# An antibody Fv against a heavy-metal-associated domain

The target was a heavy-metal-associated domain-containing protein, or possibly just one domain of it.

Target sequence: MKKKFKLEDLDCANCAAKMEDAIKKIPGVNDASVSFMTQKMSIDAEDAKFDEIMKEVVAVCAKVEPDCKILF

Starting Fv: VH: EVKLVESGGGLVQPGGSLRLACATSGFTFSDSGMSWVRQPPGKALEWLGFILSEKYNSTTEYSASVKGRFTISRDNSQSSLYLQMNTLRAEDSATYYCARLLIEEHLDLEYWGQGTLVTVSA VL: DIVMTQSPSSLAVSAGEKVTMNCKSSQSLFAAKHKKNALAWYQQKPGQSPKLLIYWASTRASGVPDRFTGSGSGTDFALTISSVQAEDLAVYYCKQSKIGVTFGGGTKLEIK

The two are predicted to dock like this:
Amino acid sequence: MKKKFKLEDLDCANCAAKMEDAIKKIPGVNDASVSFMTQKMSIDAEDAKFDEIMKEVVAVCAKVEPDCKILF
Amino acid sequence: EVKLVESGGGLVQPGGSLRLACATSGFTFSDSGMSWVRQPPGKALEWLGFILSEKYNSTTEYSASVKGRFTISRDNSQSSLYLQMNTLRAEDSATYYCARLLIEEHLDLEYWGQGTLVTVSA
Amino acid sequence: DIVMTQSPSSLAVSAGEKVTMNCKSSQSLFAAKHKKNALAWYQQKPGQSPKLLIYWASTRASGVPDRFTGSGSGTDFALTISSVQAEDLAVYYCKQSKIGVTFGGGTKLEIK
Repeated sequence: MKKKFKLEDLDCANCAAKMEDAIKKIPGVNDASVSFMTQKMSIDAEDAKFDEIMKEVVAVCAKVEPDCKILF
Repeated sequence: EVKLVESGGGLVQPGGSLRLACATSGFTFSDSGMSWVRQPPGKALEWLGFILSEKYNSTTEYSASVKGRFTISRDNSQSSLYLQMNTLRAEDSATYYCARLLIEEHLDLEYWGQGTLVTVSA
Repeated sequence: DIVMTQSPSSLAVSAGEKVTMNCKSSQSLFAAKHKKNALAWYQQKPGQSPKLLIYWASTRASGVPDRFTGSGSGTDFALTISSVQAEDLAVYYCKQSKIGVTFGGGTKLEIK
């Protein structure tokens, strides 16, 4: 399952790179992208675990930039 | 002393390709984020994209105006930055600058090269 | 997308005068992570590459004279030159880096 999300307040260019790297390391994630320029992310992950994976995505993004919000 | 020198500019036909280089010295290139900016003659500056250091997987991002046509790359062993420009259009005619990011958290451009002129004309 | 608007587009002043030029963004430039505004000013003298003057709205870059002052927050920013010198002849660009990167159209400063 591949989904795209808008981001709010991603205002750090290397933070986008850190988020992307951390998300790619989550078990069940096939691919991910996080863009500072577009303020969007894309997650490709296992269908059966997608909601669980997105909870971990929220957690890893909050560690990198607490004020950045994923808009569901 | 920090030094950035662009090269590879010239005259090219529409639809053509050109590869710009930025030779760097006076700092640890592999630890630095870099950017390309262009300026059409007599016009404002336009930011094109960045490439982060290897610490951040040399991540690249591009402005909407060049995404899909231009590619930023780096060779840390040669302390060099590159801009591959494909499918060139008349509106790509500009002086092209390389610049070093002040820090990789935000895109302030501390040191600039002198620029290289690209002219896209039939 | 953040639109950057600079005013005036050009101005001419006598040496020694105080100059203020303005930069307005279509959205707030406040970066919560840094608790600062992601706004910078660049100077481009005729025939030269741009030079960073101010970043984070009000922080002077290394080697920039004290007569250059950046101010403002949110959507409204200014660059002030307290006593203009002949060498300040340039185009001045503001730039946002909160969401993507956008330069303003520039303000051309001439010395009478």

The site centred on the target's Cys12 and Cys15. Around them lay the acidic Asp9, Asp11, Glu65 and Asp67, a helix bearing Ala13, Asn14, Ala17, Lys18 and Asp21, and a hydrophobic patch at Phe36 and Met37.

Binder residues are labelled VH or VL and numbered sequentially along each chain, without an antibody numbering scheme. Every structure and binding effect here was computed, and however plausible, none was measured. Each mutant was built on the current lead and compared with it.

## VH L52I + VL G100E

Predicted affinity decreased sharply. In CDR-H2, VH Ile52 still packed on the target's Asn14, while in CDR-L3, VL Glu100 gained packing and a backbone hydrogen bond with Met37. However, VH Glu104 lost its backbone bond to Asn14. A charge beside a hydrophobic patch may have been costly, though either replacement could be responsible.

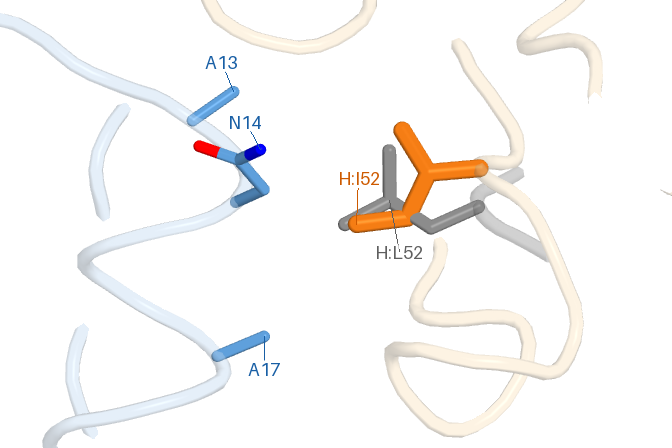
VH L52I near Ala13, Asn14 and Ala17, with the old side chain gray, the new one orange and target residues blue. Here and below, any dashes link polar atoms that lie close in one sampled model; a bond that most other predictions lack is treated as absent in the text.

## VL H34F + VL I99L

This pair increased predicted affinity and became the current lead. In CDR-L1, VL His34 had only grazed Asp11 and Cys12, whereas phenylalanine packed on both, plausibly a better fit for the nonpolar ring. In CDR-L3, VL Leu99 kept the contact with Gln39, and VL Lys98 gained a salt bridge to Asp11.

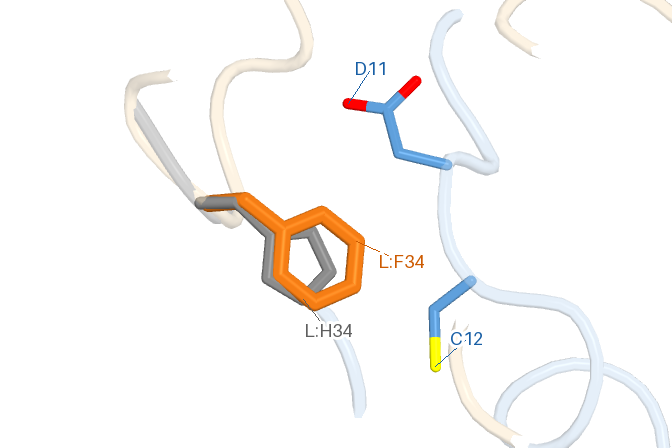
VL H34F beside the target's Asp11 and Cys12.

## VH L107F + VL L99I

Here predicted affinity decreased. VH Phe107 in CDR-H3 packed on Ala13 and Phe36 as leucine had, and VL Ile99 still met Gln39. But VH Glu104 and Glu105 lost their backbone bonds to the target helix, suggesting that the bulkier ring may have displaced the loop.

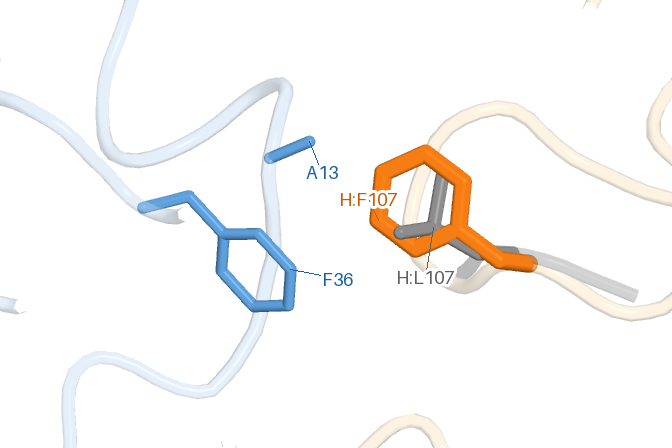
VH L107F with the target's Ala13 and Phe36.

## VL A31V + VL F34L

These CDR-L1 replacements brought a decrease in predicted affinity. VL Val31 kept alanine's contact with Asp11, but VL Leu34 lost the ring's packing on Asp11 and Cys12, perhaps for lack of reach. Between them, VL Ala32 lost its backbone bond to Asp11.

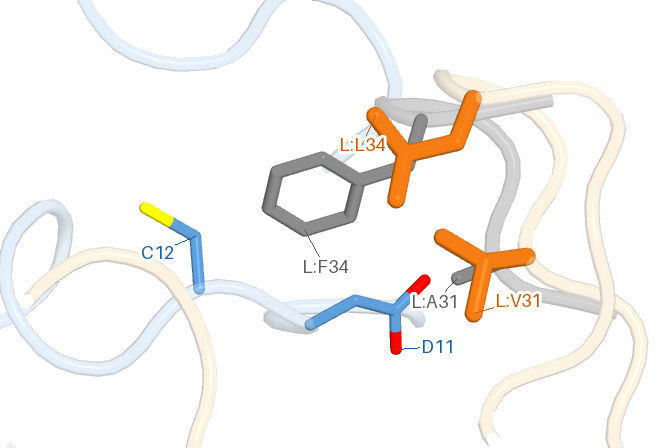
VL A31V and F34L near the target's Asp11 and Cys12.

## VH L52V + VL L99I

Predicted affinity decreased with this mutant. VH Val52 still touched Asn14, but VH Tyr56 lost its hydrogen bond to that residue, and VL Ile99 only skimmed Gln39. Both replacements branch close to the backbone, which may have suited these loops less than leucine.

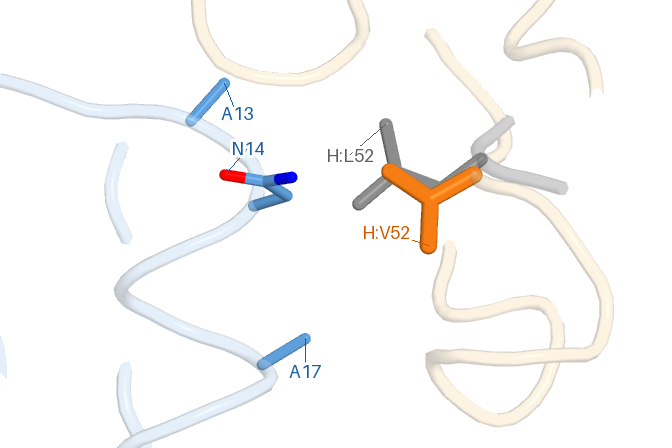
VH L52V near the target's Ala13, Asn14 and Ala17.

## VL A32R + VL S97T

An increase in predicted affinity made this mutant the current lead. VL Arg32 kept alanine's backbone bond to Asp11 and added salt bridges to Asp9 and Asp67, a natural match for this acidic surface. VL Thr97 in CDR-L3, like serine, hardly touched Phe36. Arginine seemed the likelier contributor, though it was not tested alone.

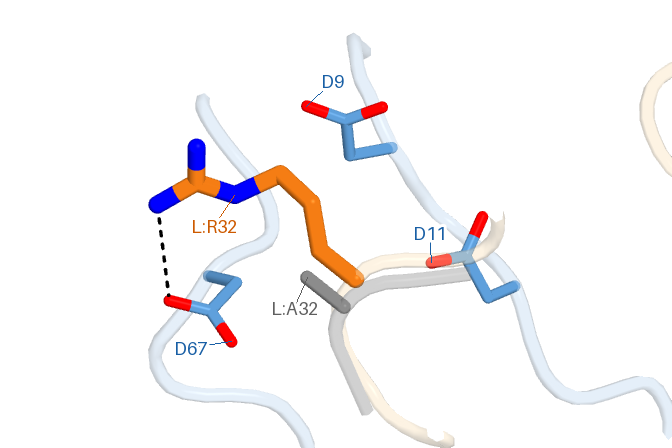
VL A32R among the target's Asp9, Asp11 and Asp67.

## VH Y56L + VH L107I

The outcome was a decrease in predicted affinity. In CDR-H2, VH Leu56 packed on Asn14, Ala17 and Lys18 but could not supply tyrosine's hydrogen bond to Asn14. VH Ile107 largely withdrew from Ala13 and Phe36, so side-chain shape probably mattered there as well as hydrophobicity.

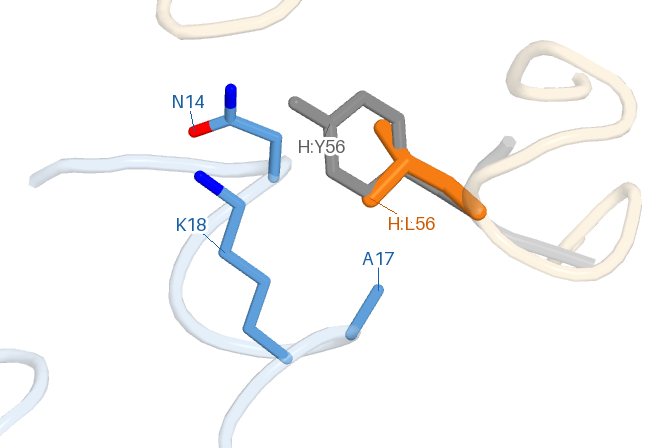
VH Y56L against the target's Asn14, Ala17 and Lys18.

## VH L52P + VH Y56H

Together these decreased predicted affinity steeply. VH His56 kept the hydrogen bond to Asn14 but lost the packing on Lys18, and VH Pro52 no longer met Asn14. VH Glu104 also lost its backbone bond there. Proline restricts the backbone and may have reshaped CDR-H2.

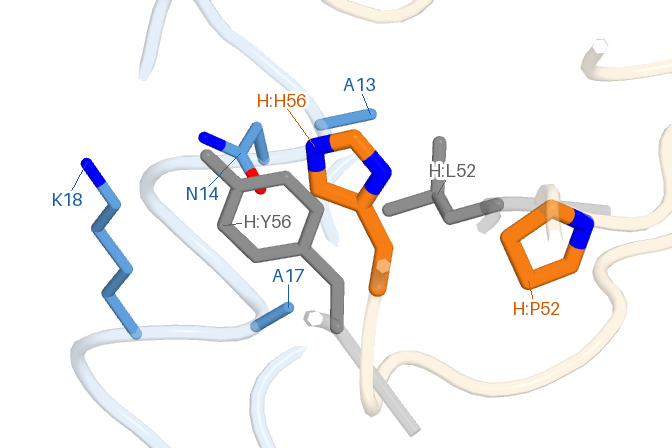
VH L52P and Y56H near the target's Ala13, Asn14, Ala17 and Lys18.

## VH L102K + VH E105S + VL K33Y

Predicted affinity increased, and all three replacements entered the current lead. VL Tyr33 matched lysine's contacts with Asp11, Cys12, Cys15 and Glu65. In CDR-H3, position 102 had no stable contact before or after, and VH Ser105 gave up glutamate's contacts with Cys12, Ala13 and Asn14.

Meanwhile VH His106 gained a hydrogen bond to the Asp11 backbone and VH Asn57 one to Asp21, although VH Tyr56 lost its bond to Asn14. The loops may have settled differently, and the added net positive charge could have suited the acidic site. No single replacement could be credited.

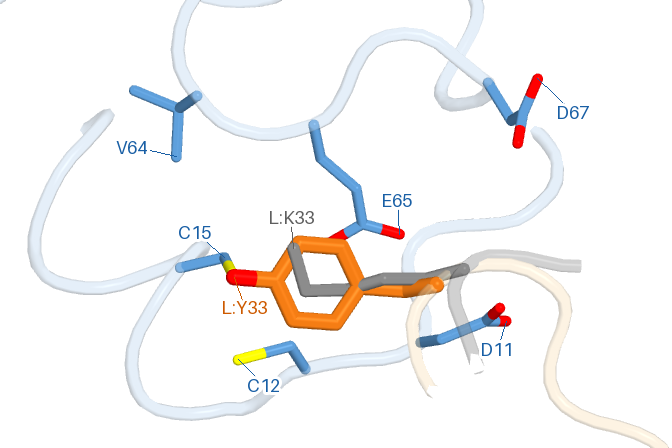
VL K33Y with the target's Asp11, Cys12, Cys15 and Glu65.

## VL R32S + VL Y33A

This mutant left predicted affinity about the same and was not kept. VL Ser32 traded arginine's salt bridges for hydrogen bonds to Asp11 and Asp67, while VL Ala33 lost the packing on both cysteines. Both retained their backbone bonds to Asp11, which may have mattered more than the large side chains.

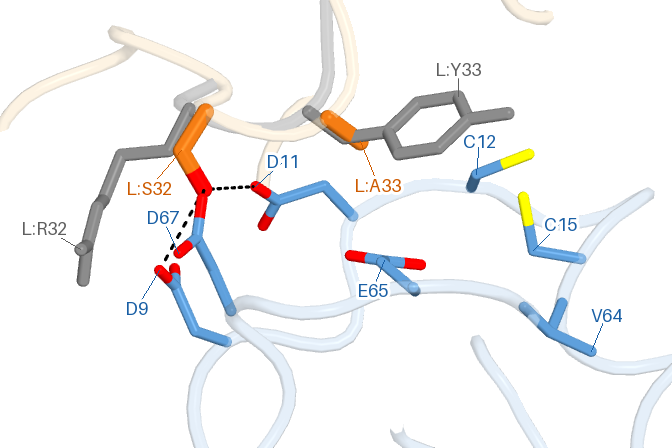
VL R32S and Y33A near the target's Asp9, Asp11, Cys12, Cys15, Glu65 and Asp67.

## VH Y56R + VL F34I

With these, predicted affinity decreased. VH Arg56 lost tyrosine's packing on Asn14 and put a positive charge near Lys18, probably causing repulsion. VL Ile34, like leucine earlier, made no lasting contact with Cys12, and VL Tyr33 lost its backbone bond to Asp11.

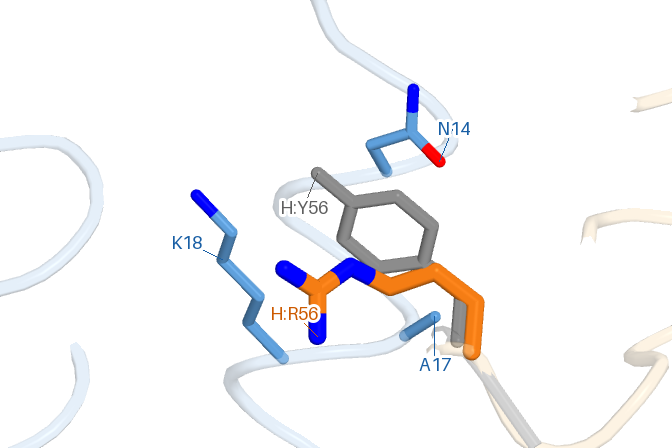
VH Y56R beside the target's Asn14, Ala17 and Lys18.

## VH H106K + VL T97P

A large decrease in predicted affinity followed. VH His106 had bonded to the backbone of both Asp11 and Ala13 and packed on Cys12 and Phe36. Lysine lost the Ala13 bond and the Cys12 packing, perhaps fitting less snugly than the ring. VL Pro97 remained peripheral but could have distorted CDR-L3.

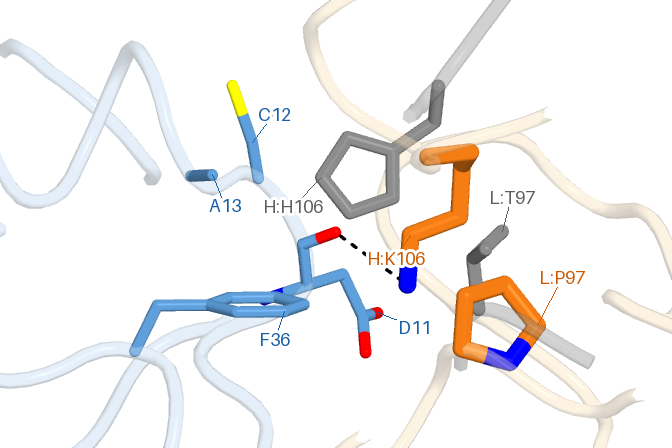
VH H106K and VL T97P near the target's Asp11, Cys12, Ala13 and Phe36.

## VL Y33K + VL V101F

This combination decreased predicted affinity. VL Lys33 reproduced tyrosine's contacts, and VL Phe101 in CDR-L3 packed on Met37, which valine had only brushed. Yet VH His106 lost its hold on Cys12 and Ala13, so the extra bulk may have disturbed neighbouring CDR-H3.

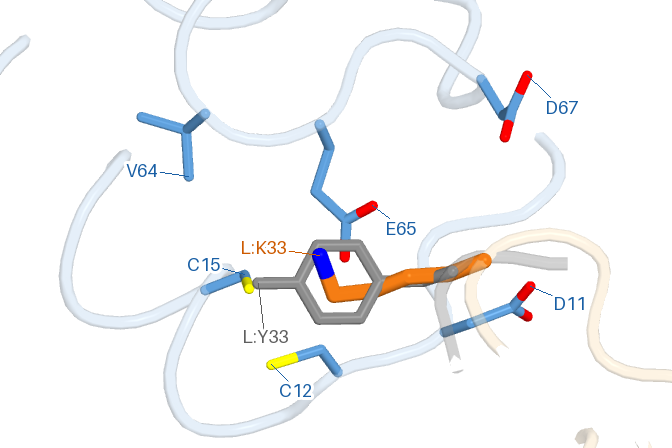
VL Y33K with the target's Asp11, Cys12, Cys15 and Glu65.

## VL A31T + VL V101R

Predicted affinity decreased greatly. VL Thr31 still packed on Asp11, while VL Arg101 brought a charge near Phe36 and Met37 with little contact. VH His106 again let go of Cys12 and Ala13, and VH Leu107 left Ala13. Both larger residues at VL 101 thus coincided with a loosened CDR-H3.

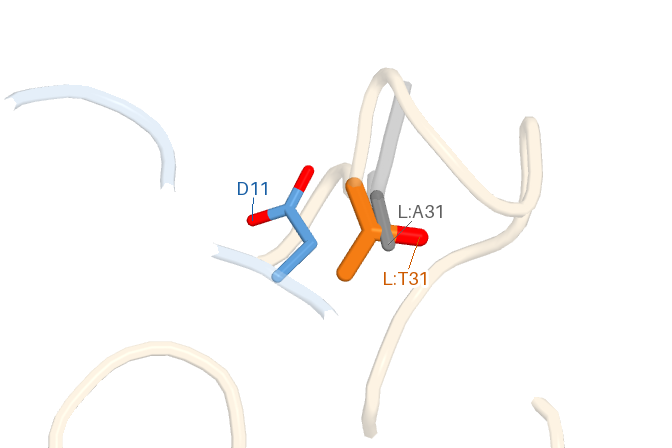
VL A31T beside the target's Asp11.

## VH Y56W + VL T97D

The pair produced a decrease in predicted affinity. VH Trp56 kept tyrosine's packing on the helix, and VL Asp97, like threonine, made little contact, though it added negative charge near an acidic site. VH His106 lost its Asp11 bond and Cys12 packing, and VH Asn57 its bond to Asp21. New contacts with Asn14 apparently did not compensate.

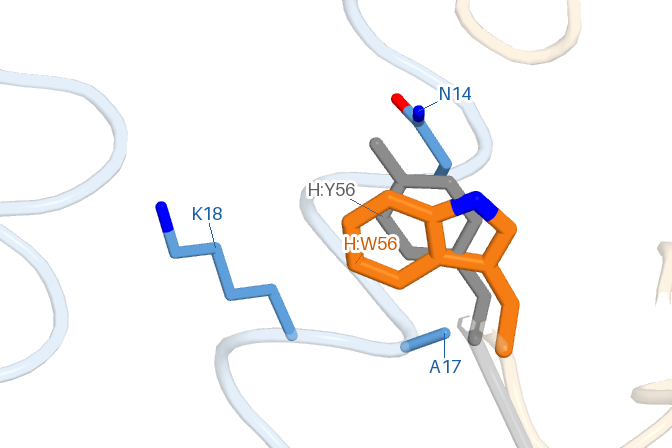
VH Y56W against the target's Asn14, Ala17 and Lys18.

## VH H106F + VL R32L + VL Y33F

For this triple mutant, predicted affinity decreased. VH Phe106, lacking histidine's hydrogen-bonding nitrogens, made no stable contact. VL Leu32 lost the salt bridges, while VL Phe33 kept tyrosine's contacts. Since those bridges had been lost before without evident cost, the histidine was the likelier explanation.

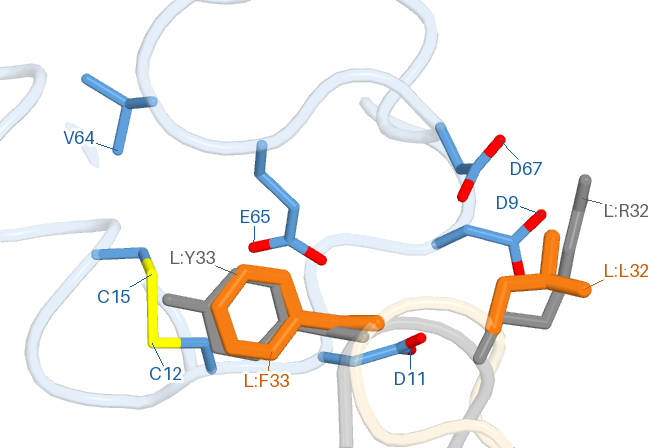
VL R32L and Y33F near the target's Asp9, Asp11, Cys12, Cys15, Glu65 and Asp67.

## VH F50L + VH L107N

These replacements decreased predicted affinity. VH Phe50 in CDR-H2 and VH Leu107 had both packed on Ala13. Leucine at 50 lost that contact, and polar asparagine at 107 scarcely reached Ala13 or Phe36, probably leaving this nonpolar surface poorly covered.

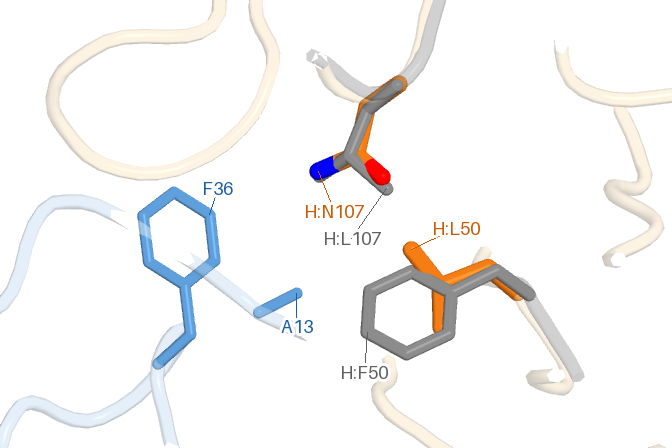
VH F50L and L107N near the target's Ala13 and Phe36.

## VH N57M + VL R32V

Predicted affinity was essentially unchanged, and the current lead stayed. In CDR-H2, VH Met57 exchanged asparagine's hydrogen bond to Asp21 for packing on Ala17 and Asp21. VL Val32 lost the salt bridges but kept the backbone bond to Asp11, again suggesting a tolerant position.

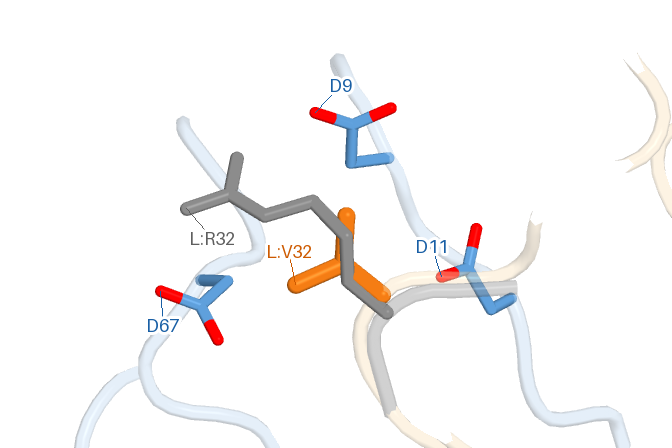
VL R32V among the target's Asp9, Asp11 and Asp67.

## What this target wants from a binder

The best design carried VH L102K + E105S and VL A32R + K33Y + H34F + S97T + I99L. Its predicted affinity was far above the start's, and its interface was modelled with confidence.

Final Fv: VH: EVKLVESGGGLVQPGGSLRLACATSGFTFSDSGMSWVRQPPGKALEWLGFILSEKYNSTTEYSASVKGRFTISRDNSQSSLYLQMNTLRAEDSATYYCARLKIESHLDLEYWGQGTLVTVSA VL: DIVMTQSPSSLAVSAGEKVTMNCKSSQSLFARYFKKNALAWYQQKPGQSPKLLIYWASTRASGVPDRFTGSGSGTDFALTISSVQAEDLAVYYCKQTKLGVTFGGGTKLEIK

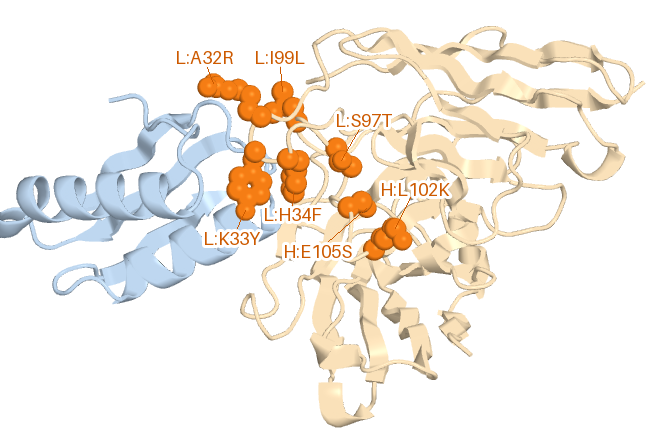
The final complex, with the target pale blue, the binder pale orange and side chains that differ from the start as orange spheres.

Because replacements always came in groups, preferences at single positions remained inferences. Around the target's cysteines, the predictions favored histidine at VH 106, phenylalanine at VL 34, and backbone bonds from VL 32 and 33 to Asp11. Arginine and tyrosine served at those last two positions, although smaller residues were tolerated.

On the nonpolar surface of Ala13 and Phe36, they favored VH Phe50 and Leu107. Along the helix they favored VH Tyr56, with asparagine or methionine at VH 57, and against Gln39 they favored VL Leu99. Three unvaried residues also carried the interface: VH Trp47 packed on Met37, VH Glu61 hydrogen-bonded to Ser35 and the adjoining backbone, and VL Lys98 formed salt bridges with Asp9 and Asp11.

The predictions argued against proline at VH 52 or VL 97, positive charge beside Lys18, bulk at VL 101, and charge near Met37 from VL 100 or 101. An added contact was often not enough when bonds to the target's backbone were lost elsewhere.